The surface covered by this nanobody was mostly helical: a patch of leucines, phenylalanines and other nonpolar residues, bordered by acidic and polar side chains and a short loop. It belonged to a bacterial PIN domain protein. All structures and outcomes described here came from a model's predictions, and none was measured in an experiment.

Target sequence: MYLIDTNIFLEVLLDQERSAECQELLETLQDREVLFYVSSFTIHSIEVILERNELYEPLVDFLYDIHKTKGLKRFDTDTLEEMEAIKLAQKSSLDCDDAIQYYICKTYNFKIVSFDNHFDSTDVERIEPKDVFTPPAPFSSC

Starting nanobody: QVQLQESGGGLVQAGGSLRLSCAASGNILSIPLMGWYRQAPGKEREFVAAISLIGKTNYADSVKGRFTISRDNAKNTVYLQMNSLKPEDTAVYYCASGRGRYWGQGTQVTVSS

Structure prediction before any mutation:
């Protein structure tokens, strides 16, 4: 199970330096069974950013397309869970911005798809988009 | 499914103008960067211009100052305004998205001397 971090979507939506590998991953989700999650925190963050750029119609399209994506499910946290996430971030080397994402991954044993290397100092496994579908090396037998 | 439909090509005299349109449909994550390429007979397809969802533009040096790319996000439509056209601009112009993953059918632009 994977949680897709906010920066993966923003790379594509804002055409940033690593957008191509993010786009390749996100396009494959349309043809898959549920394997990936996106937090409500990420959804709301994208809403704020697109609204700030006056991209209202693209935001409606994004929400609809996320809803229709078979390989991607929304993961909601309640207020008490978010309180625990902040407490957990204070005990770690993570920024508070990463607290919700870390909490979800730790609690539900997800890997995080992210470019934010701050997760590398934690017990949550971080993977980059290009490596998600790298097949495992075959075992040699004799 | 991404579909790209070009329109607006035609015959124009040197120094004239044309406006190309590309209407896109499909997942917004597949079409945030849209642009134009062109291919003259016997030549390789070359980059012309691109525009991102937030309006960042990029142009090939050969068209800079003469061509303007713009975008209507409500219609998912990209426009290429081509001014001061030269015979060397004669080509089939292709709309593209997904960094060249998706292509339209092309529209012919012919600039007569």

Residues are numbered sequentially along each chain, without an antibody numbering scheme. At the start, the binder's CDR1 loop lay across target V12, L13, L26 and F62, with CDR2 and CDR3 touching the surrounding surface. Every substitution was made in the binder, and each mutant was compared with its parent sequence, the best design up to that point.

The first mutant changed S to R at position 52, in CDR2, and predicted affinity increased. The serine had simply rested against D15 in the target's loop. Arginine kept that contact and added a salt bridge, the likely source of the gain, while binder P32 picked up a contact with target L13. This mutant became the parent sequence.

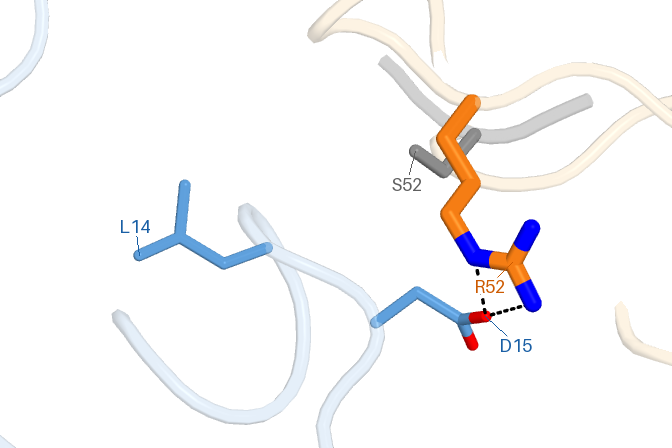
S to R at position 52 beside target L14 and D15, with the old side chain gray, the new one orange and target residues blue. Only one of the repeated predictions is pictured each time, with dashes for its possible hydrogen bonds; a bond that most other predictions lack is treated as absent in the text.

Changing N to R at position 27, I to Y at position 28 and I to Y at position 54 made the nanobody far less likely to bind, by the model. Binder N27 had touched target D65, I28 had lain against D61 and F62, and I54 had grazed L14, N53 and L55. The mutant could not be placed reliably, so there were no new contacts to explain the loss.

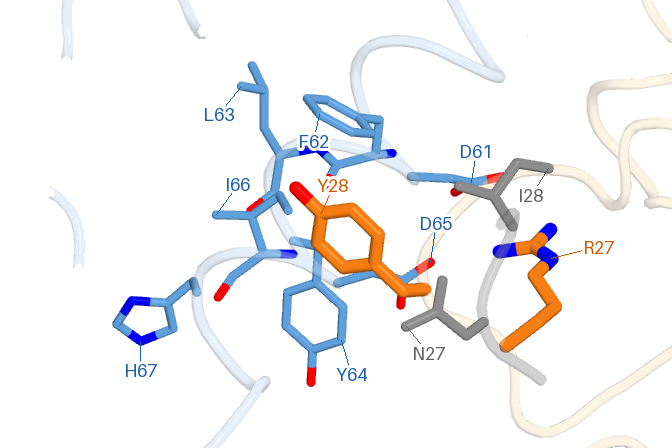
N to R at position 27 and I to Y at position 28, overlaid on the parent's pose near target D61, F62 and D65.

Next came P to D at position 32 with R to K at position 52. Predicted affinity was much lower, and no dependable binding geometry emerged. The proline had sat against target V12 and L13, a nonpolar spot that probably suits a carboxylate poorly. Lysine kept the positive charge that had paired with target D15, though its own effect could not be separated.

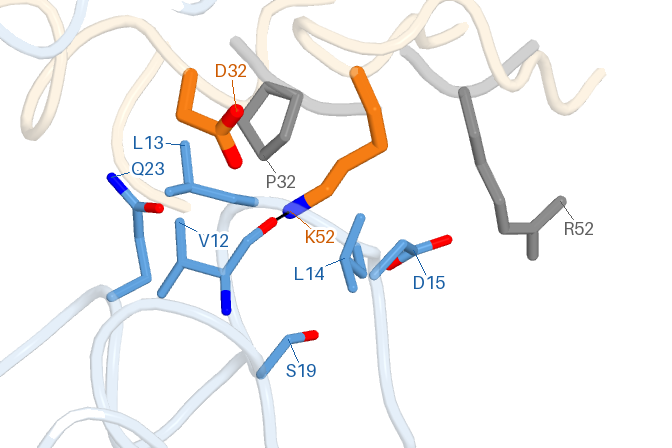
P to D at position 32 and R to K at position 52, with target V12, L13 and D15.

On its own, I to L at position 28 decreased predicted affinity. Leucine kept the contact with target F62 and the backbone hydrogen bond to D65, but traded D61 for L13 and P58. Since the two side chains are isomers, the result suggested that shape mattered here as well as hydrophobicity.

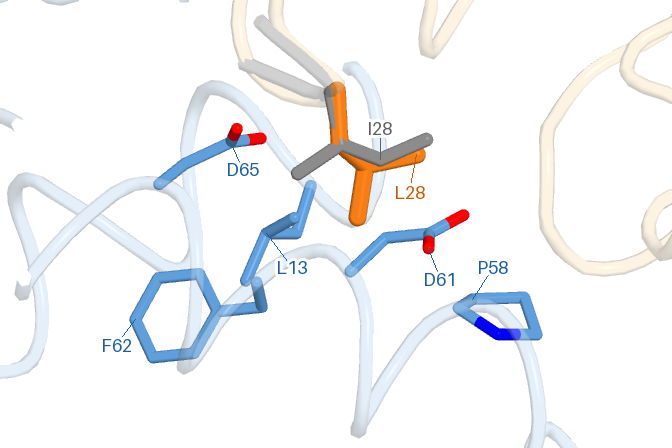
I to L at position 28 among target L13, P58, D61, F62 and D65.

With I to R at position 28 and R to Q at position 52, predicted affinity fell sharply. The model found no convincing placement for this mutant. Arginine brought a charge to a position that had touched target F62, and neutral glutamine could not keep the salt bridge to target D15, so either could have contributed.

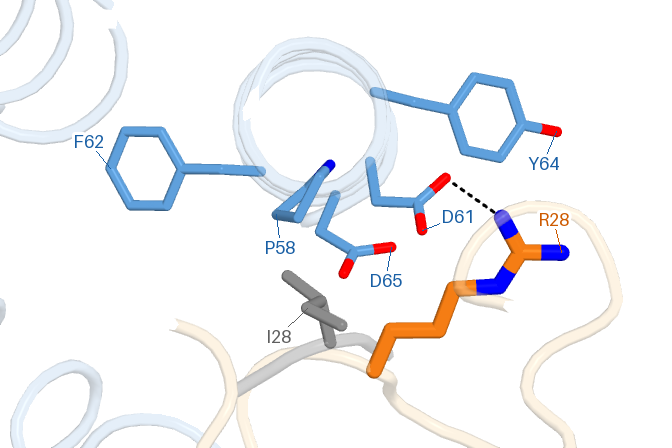
I to R at position 28 near target D61, F62 and D65.

Another mutant combined R to N at position 52, R to L at position 101 and Y to N at position 102. By the model, it was much less likely to bind, and its position on the target was uncertain. In the parent sequence, R52 had paired with target D15, while R101 and Y102 had held target E27 through a salt bridge and a hydrogen bond. Removing positive charge opposite both acids was a plausible cause.

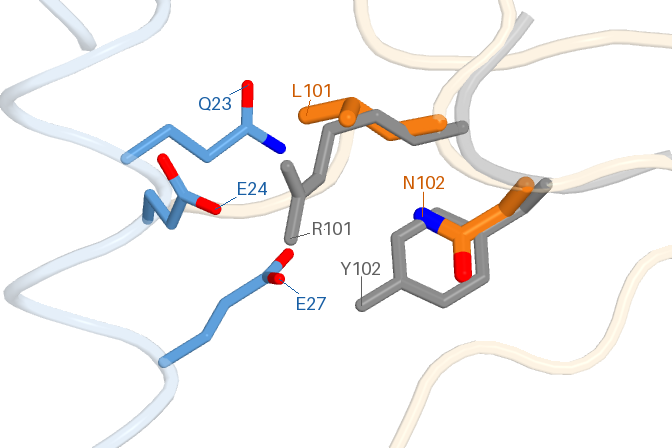
R to L at position 101 and Y to N at position 102, with target Q23, E24 and E27.

The substitutions N to A at position 27, I to V at position 28 and I to L at position 54 together gave a far lower predicted affinity. The first two shortened side chains that had met target D65, D61 and F62, and the third reshaped a marginal contact. Lost packing may have been responsible, but there was no trustworthy complex in which to check.

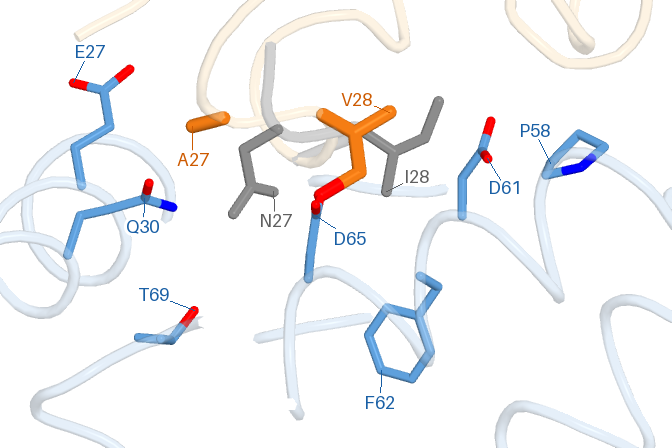
N to A at position 27 and I to V at position 28, near target D61, F62 and D65.

Changing I to F at position 28, S to F at position 30 and L to T at position 33 gave a higher predicted affinity. Binder F28 kept the isoleucine's contacts and also reached target P58. F30 exchanged the serine's hydrogen bonds for packing along target Q23, L26 and E27, and T33 added a hydrogen bond to target D15, which leucine had only leaned on. Nearby, binder N27 moved from target D65 to Q30, and the backbone hydrogen bond of binder L29 switched from Q23 to D65. Fuller coverage of the helices and a polar partner for D15 may both have helped. All three substitutions entered the parent sequence.

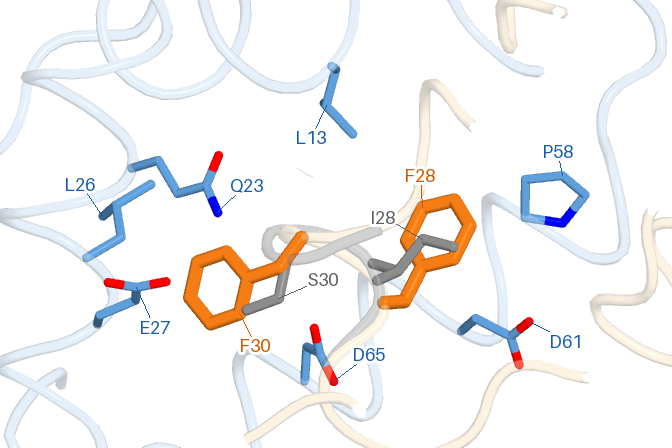
I to F at position 28 and S to F at position 30, with target Q23, L26, E27, P58 and D61.

In CDR3, R to G at position 99 was paired with G to P at position 100, and predicted affinity decreased. The arginine had formed a salt bridge with target D15 and hydrogen bonds to S19 and the backbone of D15 and Q16. Neither new residue held a lasting contact, and binder I54 also came away from target L14, N53 and L55. The pair left open what each substitution cost.

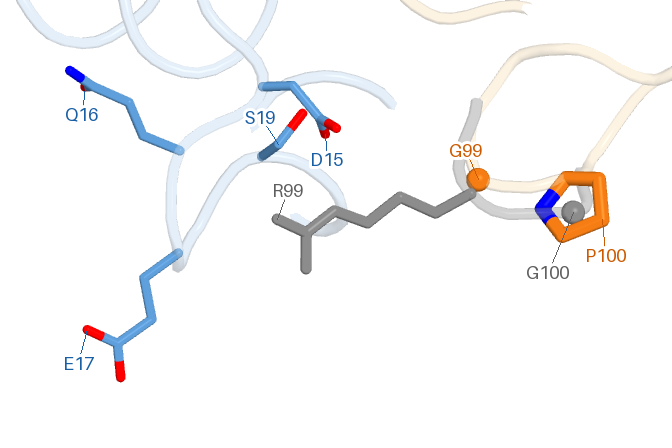
R to G at position 99 and G to P at position 100, beside target D15, Q16 and S19.

A mutant with I to R at position 31 and P to V at position 32 was more likely to bind, by the model. The isoleucine had made no stable contact, and arginine only brushed target D61. Valine covered target V12 and L13 as proline had. Elsewhere, binder L29 gained packing against target D65, while binder N76 and R101 lost contacts with D61 and Q23, respectively. These shifts did not clearly explain the gain, though extra positive charge near an acidic surface or a less constrained backbone might have helped. Both substitutions were carried forward.

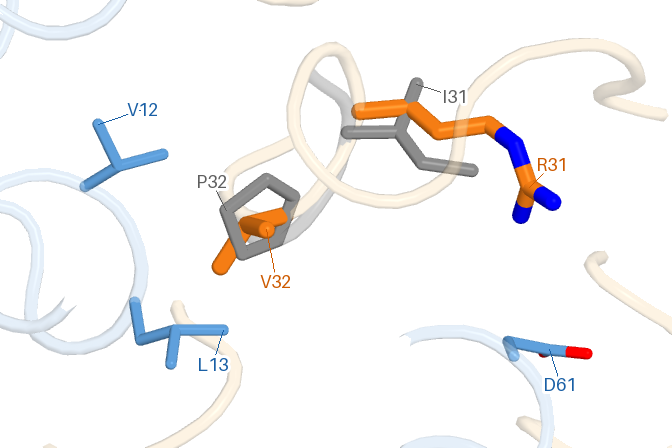
I to R at position 31 and P to V at position 32, with target V12, L13 and D61.

After G to N at position 26 and F to D at position 30, predicted affinity dropped steeply. Binder position 26 stayed largely clear of the target before and after. Aspartate at position 30 formed a hydrogen bond with target Q23, but gave up the ring's broad packing and put a negative charge close to target E27. Those changes probably outweighed a new salt bridge between binder R31 and target D61.

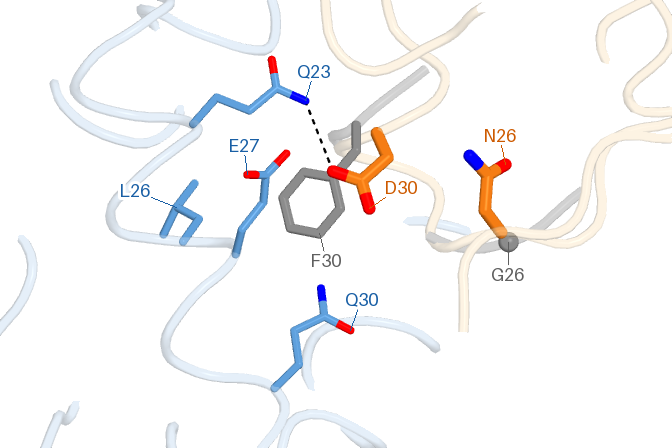
G to N at position 26 and F to D at position 30, with target Q23, L26, E27 and Q30.

The single substitution R to N at position 52 lowered predicted affinity. Short, neutral asparagine scarcely reached target D15, and the salt bridge disappeared, along with the contacts of binder I54 with target L14 and L55. Like the first mutant, this pointed to the value of a long, positive side chain here.

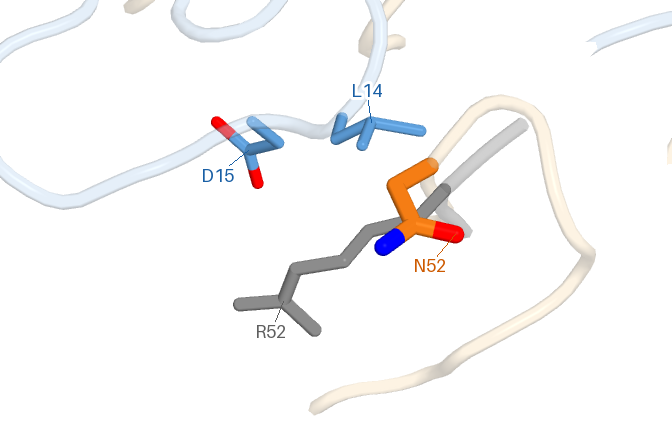
R to N at position 52 beside target L14 and D15.

Tried alone, G to P at position 100 left predicted affinity essentially unchanged. Neither residue engaged the target in a lasting way, and binder R99 lost its hydrogen bond to the backbone of target Q16 at no evident cost. The parent sequence kept its glycine.

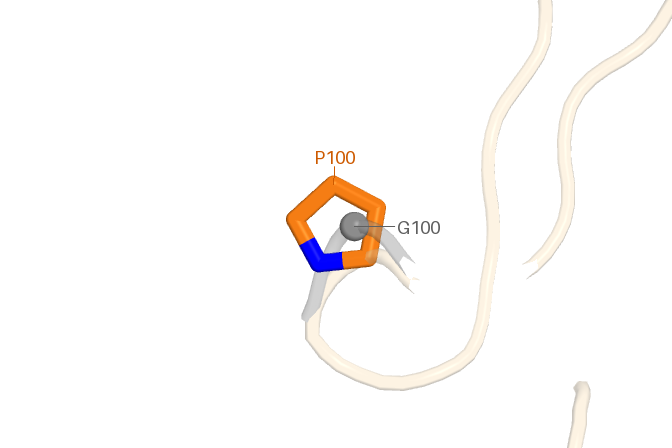
G to P at position 100, with no target residue near enough to draw.

Combining R to Q at position 52, I to T at position 54 and R to W at position 99 gave a lower predicted affinity. Glutamine and tryptophan both touched target D15, and tryptophan made a hydrogen bond to it, but both salt bridges were gone. Threonine only grazed target L14, where isoleucine had covered L14, N53 and L55. The lost charges and the thinner packing could each have played a part.

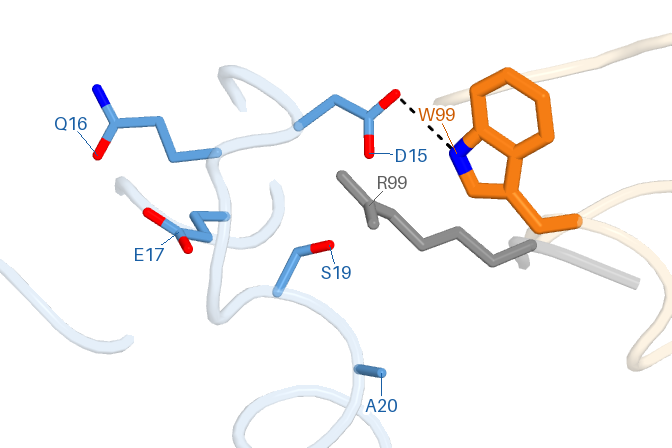
R to W at position 99 beside target D15, Q16 and S19.

With only R to G at position 99, the nanobody was about as likely to bind as its parent sequence, by the model. The salt bridge to target D15 and the hydrogen bonds to Q16 and S19 all vanished, perhaps tolerably because binder R52 and T33 still held D15. The substitution was not kept. The earlier loss with G99 and P100 together may have reflected a combined effect on the binder's loop, although that mutant also had a different parent sequence.

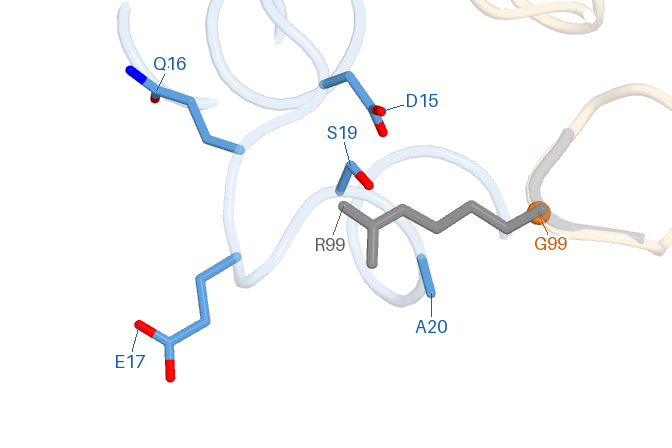
R to G at position 99, with target D15, Q16 and S19.

When F to S at position 30, T to I at position 33 and R to S at position 52 were made together, predicted affinity was far lower. Binder S30 made hydrogen bonds to target E27 and Q30 in place of the ring's packing. Binder I33 and S52 still lay against target D15, but without the hydrogen bond and salt bridge. Weakening two parts of the interface at once probably accounted for the size of the drop.

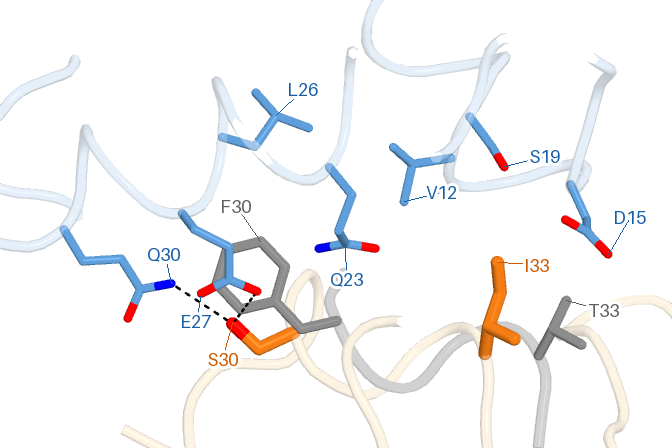
F to S at position 30 and T to I at position 33, with target D15, Q23, L26, E27 and Q30.

The best design overall was the tenth mutant, which differed from the start by F28, F30, R31, V32, T33 and R52. Its predicted affinity was far higher than the starting nanobody's, and the model was confident of its interface.

Final nanobody: QVQLQESGGGLVQAGGSLRLSCAASGNFLFRVTMGWYRQAPGKEREFVAAIRLIGKTNYADSVKGRFTISRDNAKNTVYLQMNSLKPEDTAVYYCASGRGRYWGQGTQVTVSS

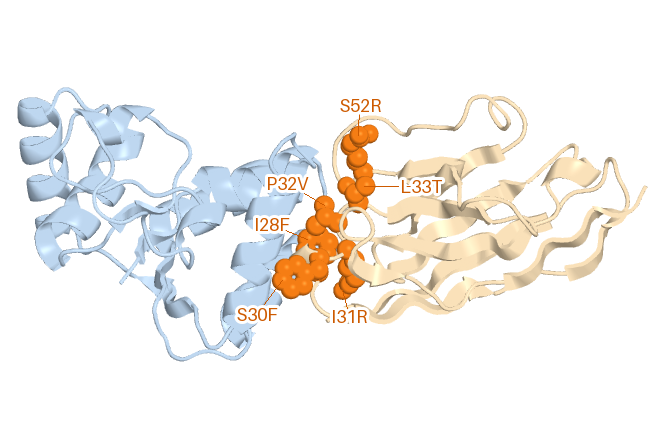
The final complex, with the target pale blue, the binder pale orange and the side chains that differ from the start as orange spheres.

The predictions favored a nonpolar CDR1 core: F28 and L29 against target F62 and its neighbors, F30 along the target helix from Q23 to Q30, and V32 over target V12 and L13. Binder L53 and I54 extended that packing around target L55. At the edges, the model preferred positive or hydrogen-bonding partners for the target's acids. The clearest case was arginine at position 52 opposite target D15, whereas binder R99 could be removed at little cost. Binder T33 at the same aspartate, R31 near target D61, and R101 and Y102 at target E27 fitted the pattern, though each was changed only alongside other substitutions. The predictions argued against a short, neutral side chain at position 52 and leucine at position 28. Less certainly, since the evidence came from combined substitutions, they also argued against acidic residues at positions 30 and 32, and against valine, tyrosine or arginine at position 28.